Substitutions in a nanobody designed against uroporphyrin-III C-methyltransferase

The target is uroporphyrin-III C-methyltransferase from Gammaproteobacteria.

Target sequence: MSSPRTIQCKRAYDEPGDTDGYRVLVDGVWPRGRRKEALKLDEWRKELAPSKKLRQWFKHDPKRWEEFRDRYHRELDKQQRAIDEMLKECNGRTLTLVFGAKETEYNNAEALKEYLQHH

Starting nanobody, numbered sequentially along the chain: ELQLVESGGGLVQAGGSLTVSCAASGFSVGNVILHWSRQAPGKERELVATIKFLDDTKYADTVKGRFTISRDNAKNTLYLQMNSLKPEDTAMYYCARVLPSQGNKHYWGQGTQVTVSG

The predicted pose of the binder on its target:
């Protein structure tokens, strides 16, 4: 199966777009206050979220970004089956990684996007 | 390949019980939104039960209290337990996966026939 046409990240609190393609929540917990219908999620892959320990350590601190990314990518190395299944279901469409954090730069979705782009 | 295969239908007496199953391949039943729908002869297909994220379930008024939707992630299978069956429950029962990002496009199984006599 071919790689996604585009991989993008969108906050769960931003409006879904018609061109978002396959929409996957990649947090370990449901975004507070968002109705399930409003998210227009095709999938929720909790197993692709960073571990609770890693998330609690990171707390979106920019000084910890490089270490967070490296450690999270090592966690993702153990999730290849889930990643392969997600990409197959995405079927070459745009893949939108949905996340809940206010931080739009130093977050798990951006780190996952980077991981997927390098295979 | 994404596939949904229903089974477990059959003939049952009014007041009886039956469980229908939907075996999924190509995706994980625990990660998506799934439905059971049914279609009786000469009628439109109608939604029976939905299971959503966080195992949030909804039922048609005509089956509330009698039917239970569930899923088994280890077997990758969706279930519909039907109790206190009535002749009007007679229908072809379909499982479906919904893609909300695609205008609620549905992927349907082939269906399994449930016939309630009496």
């Amino acid at each position: 199966m071919s790689s996604p046409r585009t991989i993008q990240c969108k906050r769960a609190y931003d409006e879904p777009g018609d061109t978002d393609g396959y929409r996957v929540l990649v947090d370990g917990v449901w975004p507070r206050g968002r109705r399930k219908e409003a998210l227009k999620l095709d999938e929720w892959r909790k197993e692709l979220a960073p571990s609770k320990k890693l998330r609690q350590w990171f707390k979106h601190d920019p000084k910890r970004w490089e270490e967070f990314r490296d450690r999270y990518h090592r966690e993702l190395d153990k999730q290849q089956r889930a990643i392969d299944e997600m990409l197959k279901e995405c079927n070459g469409r745009t893949l939108t990684l949905v996340f809940g954090a206010k931080e739009t730069e130093y977050n798990n979705a951006e780190a996952l996007k980077e991981y997927l782009q390098h295979h | 390949e994404l596939q949904l295969v229903e089974s477990g239908g059959g003939l049952v007496q009014a007041g009886g019980s039956l469980t229908v199953s939907c075996a999924a391949s190509g995706f994980s039943v625990g990660n998506v939104i799934l439905h059971w729908s049914r279609q009786a002869p000469g009628k439109e297909r109608e939604l029976v039960a939905t299971i959503k994220f966080l195992d949030d379930t909804k039922y048609a008024d005509t089956v509330k209290g009698r039917f239970t939707i569930s899923r088994d992630n280890a077997k990758n299978t969706l279930y519909l337990q039907m109790n206190s069956l009535k002749p009007e429950d007679t229908a072809m029962y379909y499982c479906a996966r919904v893609l909300p990002s695609q205008g609620n496009k549905h992927y349907w199984g082939q269906g399994t026939q449930v016939t309630v006599s009496g």

All structures and binding outcomes here are computer predictions, not measurements.

The first variant makes S28T in CDR1, where serine hydrogen-bonds to E85 on a target helix. The prediction places S28T above the starting design, and it becomes the running best. Threonine keeps the same bond, so the contacts do not explain the gain, though its branched side chain may hold the hydroxyl more steadily.

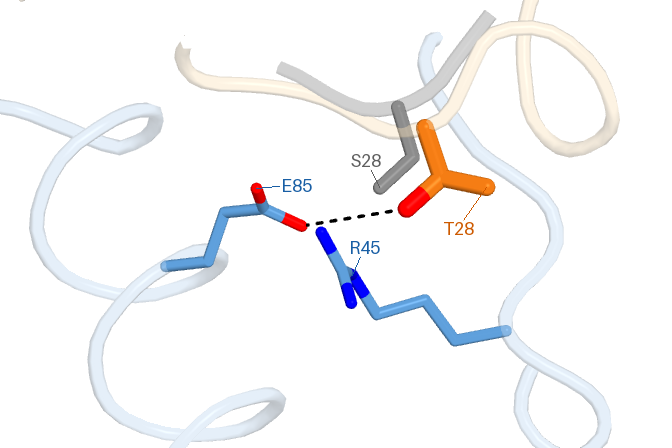
S28T beside target R45 and E85, with the old side chain gray, the new one orange and target residues blue. Throughout, dashed lines are the polar contacts of just the one model drawn; the description keeps to bonds found in a majority of the models.

P100H replaces a CDR3 proline lying against target loop residues K40, L41 and D42. The modelled interaction is far weaker than that of the running best. Histidine rests only on target K40, with a backbone bond to D42, and binder T28 and R97 each lose a hydrogen bond. Proline's compact ring probably fits this loop better.

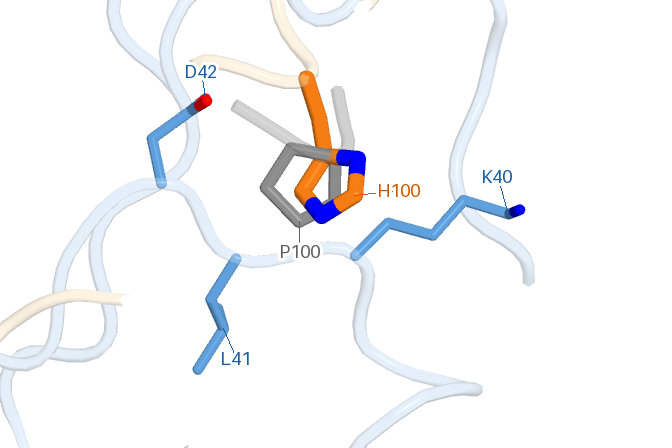
P100H beside target K40, L41 and D42.

N31S and L54A change two residues that lie against target W44. Binder N31 also pairs with its backbone, while L54 in CDR2 reaches target W30 and K36. The pair is a predicted loss for binding and is dropped. Serine keeps the backbone pairing and bonds to target E43, but alanine only grazes W44, and binder D56 loses its salt bridge to target K36. Reduced hydrophobic contact is a plausible cause, though neither substitution is isolated.

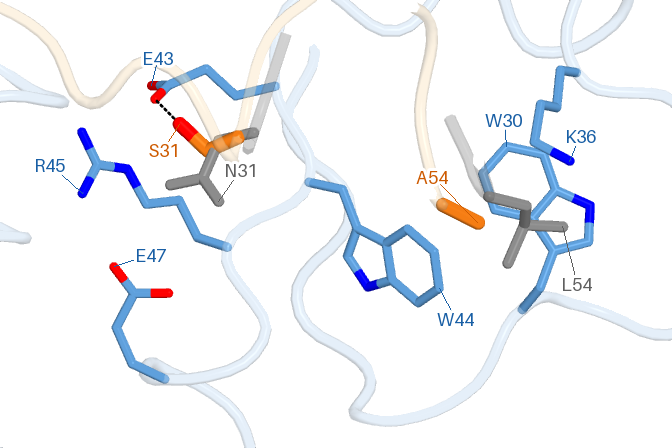
N31S and L54A with target W30, K36, E43 and W44.

K52A removes a CDR2 salt bridge to target E37, and the accompanying P100A removes the ring resting on target K40 to D42. Affinity is estimated to be lower than that of the running best. A52 hardly reaches target K36, while A100 keeps target K40 and bonds to D42 through its backbone, but leaves L41. Either truncation could be responsible.

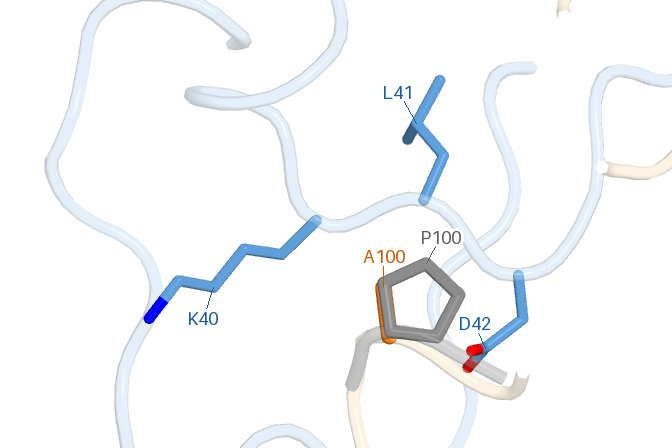
P100A beside target K40, L41 and D42.

N31S is next combined with P100A, altering the contacts at target W44 and K40 to D42. The calculation puts this variant far below the running best. Serine still pairs with target W44, but alanine again covers less of the loop, and binder R97 loses its bond to the target D42 backbone. Disturbing both ends of this stretch may compound the cost.

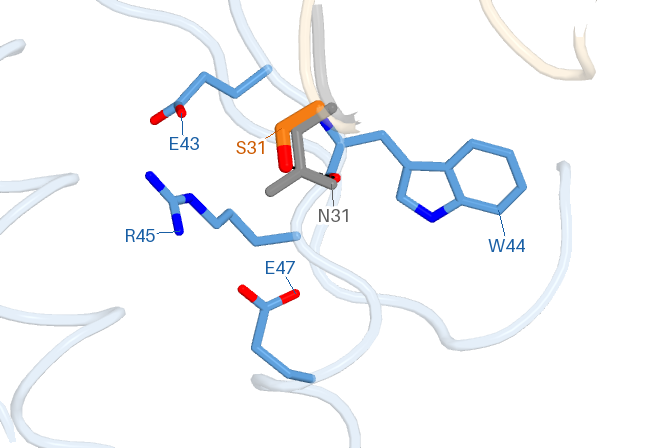
N31S beside target E43, W44 and R45.

G26Y comes with R97H. G26 only skims target E85 and E89, whereas R97 in CDR3 forms a salt bridge with target E89 and bonds to Y22 and the D42 backbone. The predicted interaction loses much strength against the running best. Tyrosine settles against target K88, but histidine makes none of arginine's bonds, probably because it is shorter and mostly uncharged.

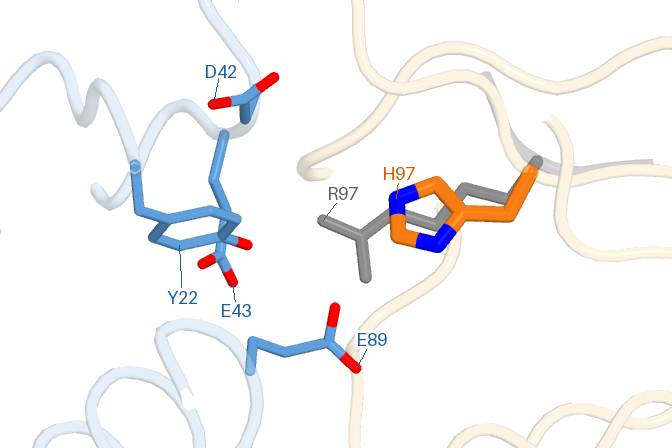
R97H among target Y22, D42 and E89.

N31F puts an aromatic ring where asparagine lies along target W44. As modelled, it is a large loss for binding and is not kept. The backbone pairing survives and the ring touches target W44 and K46, so the contacts offer no clear explanation. A bulky nonpolar group may be poorly suited to these charged surroundings.

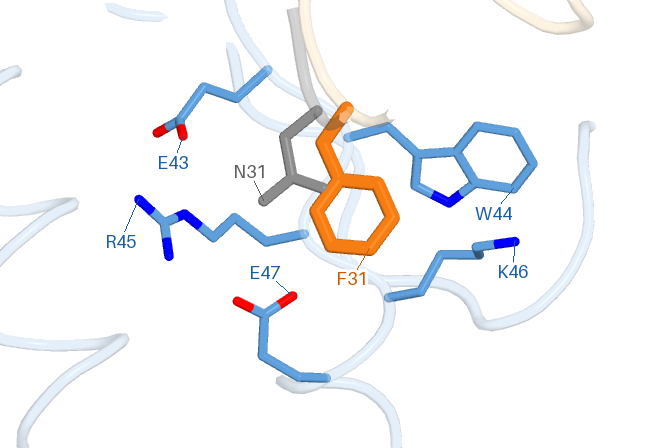
N31F beside target E43, W44 and K46.

F27R, K52W and S101G change all three CDRs. F27 makes marginal contact with target E85 and E89, K52 pairs with target E37, and S101 bonds to target G21 and D42 while touching R23. Estimated affinity is higher than that of the running best, and all three are carried forward. Arginine forms salt bridges with target E43, E85 and E89, despite the like charge of R45 nearby. Tryptophan lies against target K36, and glycine's backbone bonds to target K40 and D42. Charge matching and a closer CDR3 approach may both help, but their shares cannot be separated here.

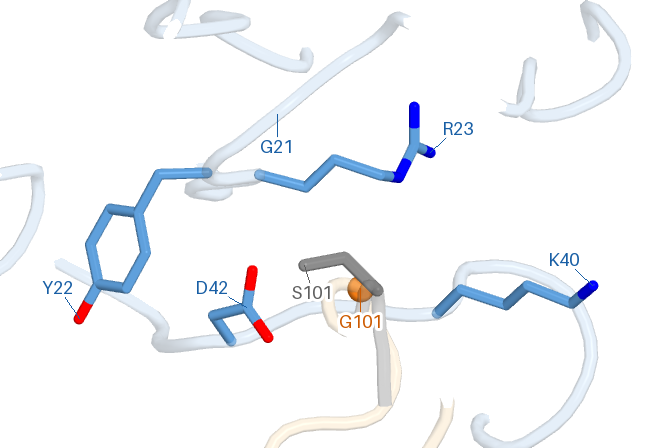
S101G with target G21, R23, K40 and D42.

T28A, N31K and I33L all fall in CDR1. T28 bonds to target E85, N31 bonds to target E43 and W44, and I33 just brushes target L41. The prediction ranks the variant far below the running best. No reliable binding arrangement emerges, so there are no new contacts to interpret. Losing the hydroxyl or placing lysine near target R45 could contribute.

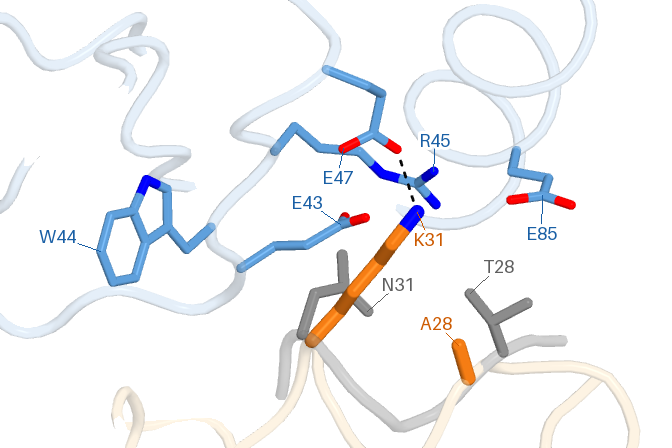
N31K and T28A with target E43, W44, R45 and E85.

G101D adds an acidic side chain where glycine's backbone bonds to target K40 and D42. The computed interaction is much weaker than that of the running best. Aspartate finds no lasting contact, and neighbouring binder Q102 loses its hold on target G21 and D42. Crowding and repulsion from D42 are likely reasons.

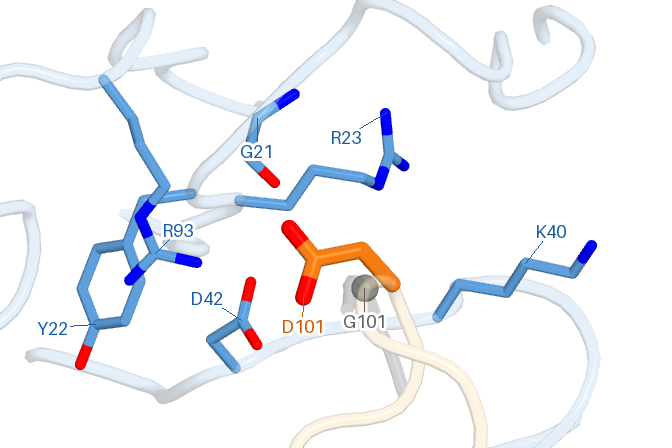
G101D with target G21, K40 and D42.

T28N and G101V alter the threonine bonded to target E85 and the glycine bonded to target K40 and D42. Together they are a large predicted loss for binding and are dropped. Asparagine has no stable partner, and valine touches target G21 and R23 without making glycine's backbone bonds. Since aspartate also loses those bonds, space at 101 appears tight.

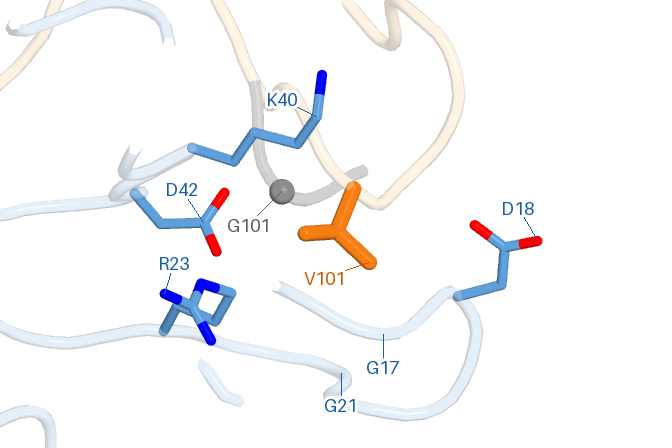
G101V with target G21, R23, K40 and D42.

N31F is tried on the current running best, where asparagine bonds to target E43 as well as the W44 backbone. Its affinity is estimated to be lower, so it is not kept. The ring again meets target W44 and K46 but cannot hydrogen-bond to E43, which suggests that a small polar residue is more useful here.

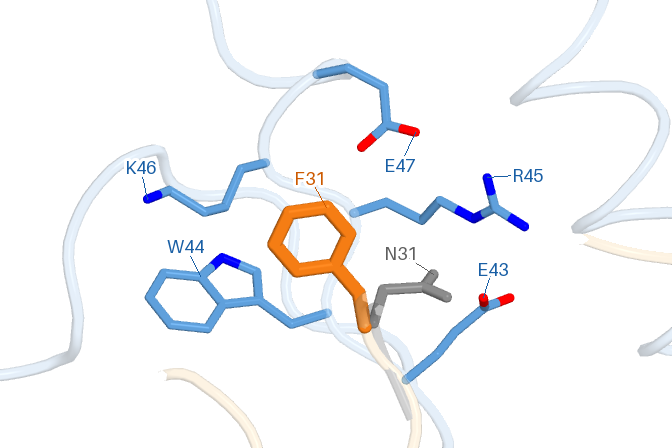
N31F beside target E43, W44, R45 and K46.

W52S, P100G and Q102G shrink three side chains. W52 rests on target K36, P100 rests on target K40 and L41, and Q102 bonds to target G21, D42 and R93. The calculation places the variant far below the running best. Serine scarcely reaches target K36, G100 offers only a backbone bond to target D42, and G102 disengages. Lost packing and a floppier CDR3, now with three consecutive glycines, may both matter.

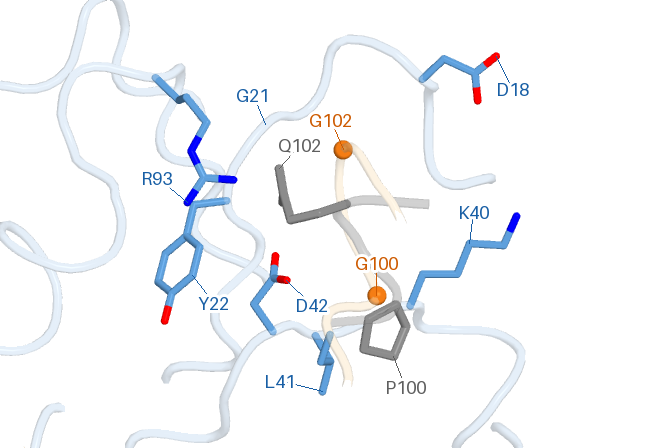
Q102G and P100G with target G21, K40, L41, D42 and R93.

N31S is paired with K58E. N31 bonds to target E43 and W44, while K58 in CDR2 has no persistent target contact. The predicted interaction gains strength, and this variant becomes the running best. Serine keeps the backbone pairing and bonds to target E43 and R45. Glutamate forms a salt bridge with target K36, although it also lies near the like-charged E37. Earlier variants containing N31S fared worse, so the gain may come from K58E or from serine's changed surroundings.

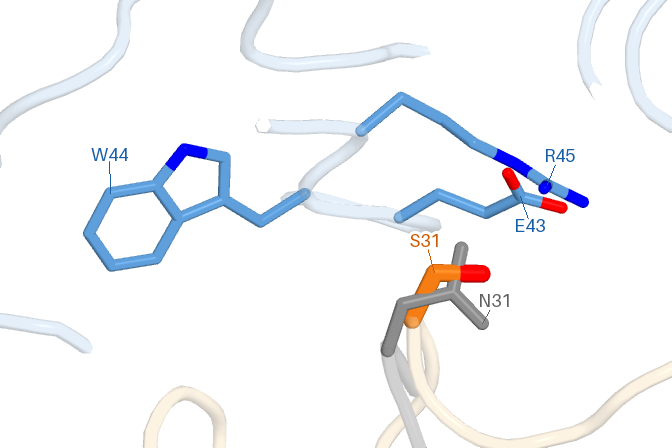
N31S beside target E43, W44 and R45.

R27F restores the original phenylalanine where arginine now forms salt bridges with target E43 and E89 and lies against E85. The reversion is a predicted loss for binding, so arginine stays. Phenylalanine only skims target E85 and E89, and binder T28 loses part of its contact with that helix. This isolates a benefit of R27, most likely its charge match to the acidic patch.

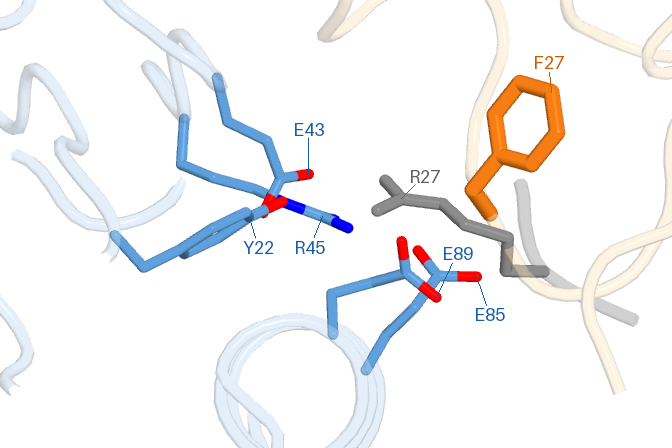
R27F among target E43, E85 and E89.

R27F is then combined with W52Y, changing both that salt-bridging arginine and the tryptophan against target K36 and E37. Estimated affinity is far lower than that of the running best. The salt bridges disappear again, while tyrosine keeps both of tryptophan's partners. The drop exceeds that for R27F alone, hinting that the larger ring is useful, though the contacts do not show why.

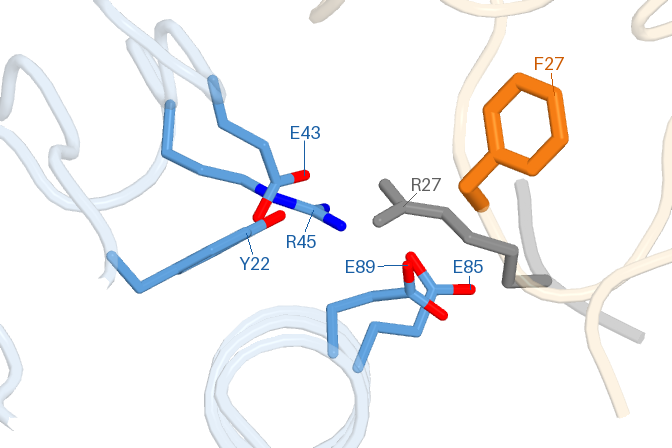
R27F with target E43, R45, E85 and E89.

R27G, T28F and Y107T replace the arginine at the acidic patch, the threonine bonded to target E85 and a CDR3 tyrosine that grazes target E89. The prediction sets this variant below the running best. Glycine hardly meets target E85, phenylalanine leans on target R45, and T107 has no steady partner. The new packing apparently cannot make up for the lost polar bonds.

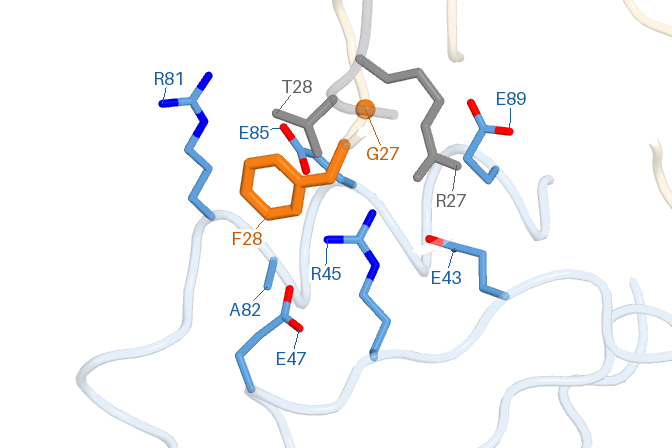
R27G and T28F with target E43, R45, E85 and E89.

R97H alone replaces the arginine linking target Y22, D42 and E89. The modelled interaction loses strength against the running best. Histidine retains only a faint contact with target E89, which suggests that this site needs arginine's reach, charge and multiple hydrogen-bond donors.

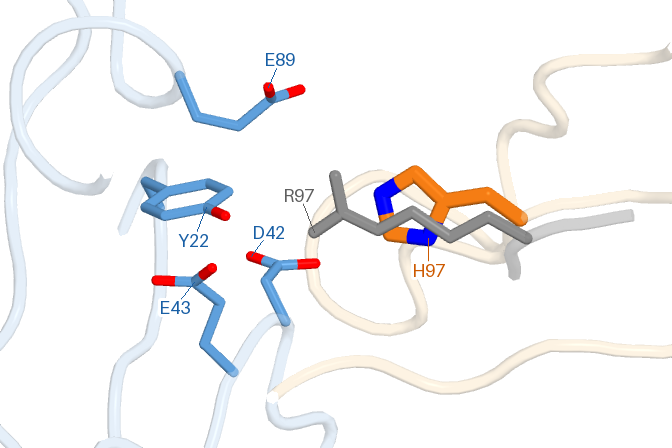
R97H among target Y22, D42 and E89.

I33M and R97K change the isoleucine at the edge of target L41 and the arginine bonded to target Y22, D42 and E89. The pair is a large predicted loss for binding and is dropped. The complex cannot be placed with confidence. Lysine keeps the charge but may be unable to serve all of arginine's partners, and methionine could also disturb the fit.

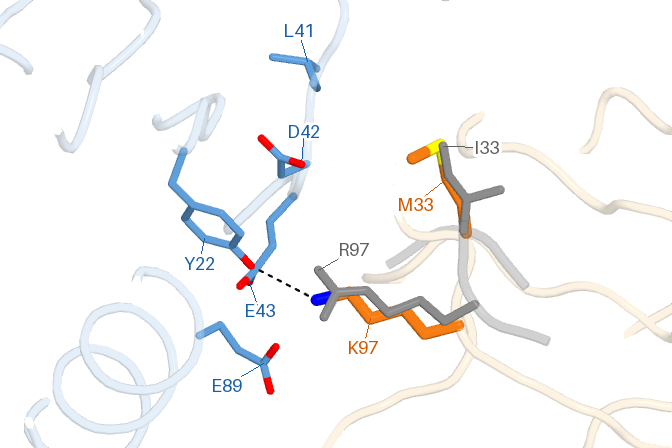
R97K and I33M with target Y22, L41, D42 and E89.

The best design overall carries F27R, S28T, N31S, K52W, K58E and S101G. It is predicted to bind far better than the starting nanobody, with a confidently modelled interface.

Final sequence: ELQLVESGGGLVQAGGSLTVSCAASGRTVGSVILHWSRQAPGKERELVATIWFLDDTEYADTVKGRFTISRDNAKNTLYLQMNSLKPEDTAMYYCARVLPGQGNKHYWGQGTQVTVSG

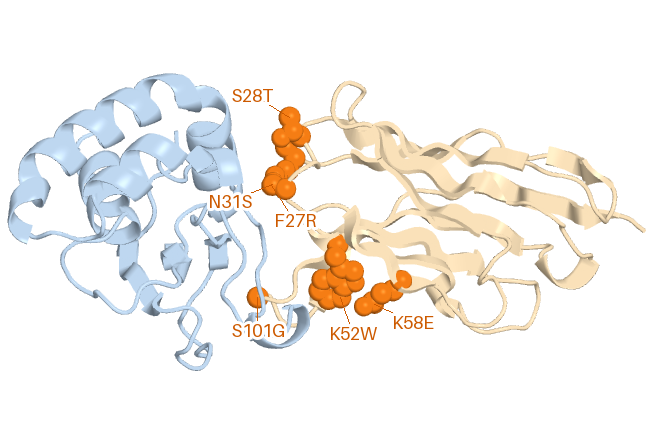
The final complex, with the target pale blue, the binder pale orange and side chains that differ from the start as orange spheres.

The predictions favor a binder that follows the target's K40 to R45 loop closely and meets the adjoining acidic patch with arginines. Binder R27 serves target E43 and E89, and binder R97 links target Y22, D42 and E89, with single substitutions supporting both. Small polar side chains suit CDR1, with threonine at 28 for target E85 and serine or asparagine at 31 beside target W44. In CDR3, proline at 100 and glycine at 101 give close packing and backbone bonds, while Q102 adds hydrogen bonds.

The evidence in CDR2 is less direct, because its substitutions always come with others. The favored design covers target W44 with binder F53 and L54, and surrounds target K36 with binder W52 and the acidic D56 and E58. The predictions argue against phenylalanine at binder positions 27 or 31, histidine at 97 or 100, and aspartate at 101. With less certainty, they also disfavor valine at 101, lysine at 31 or 97, losing the hydroxyl at 28, and trimming the side chains at 52, 54, 100 or 102.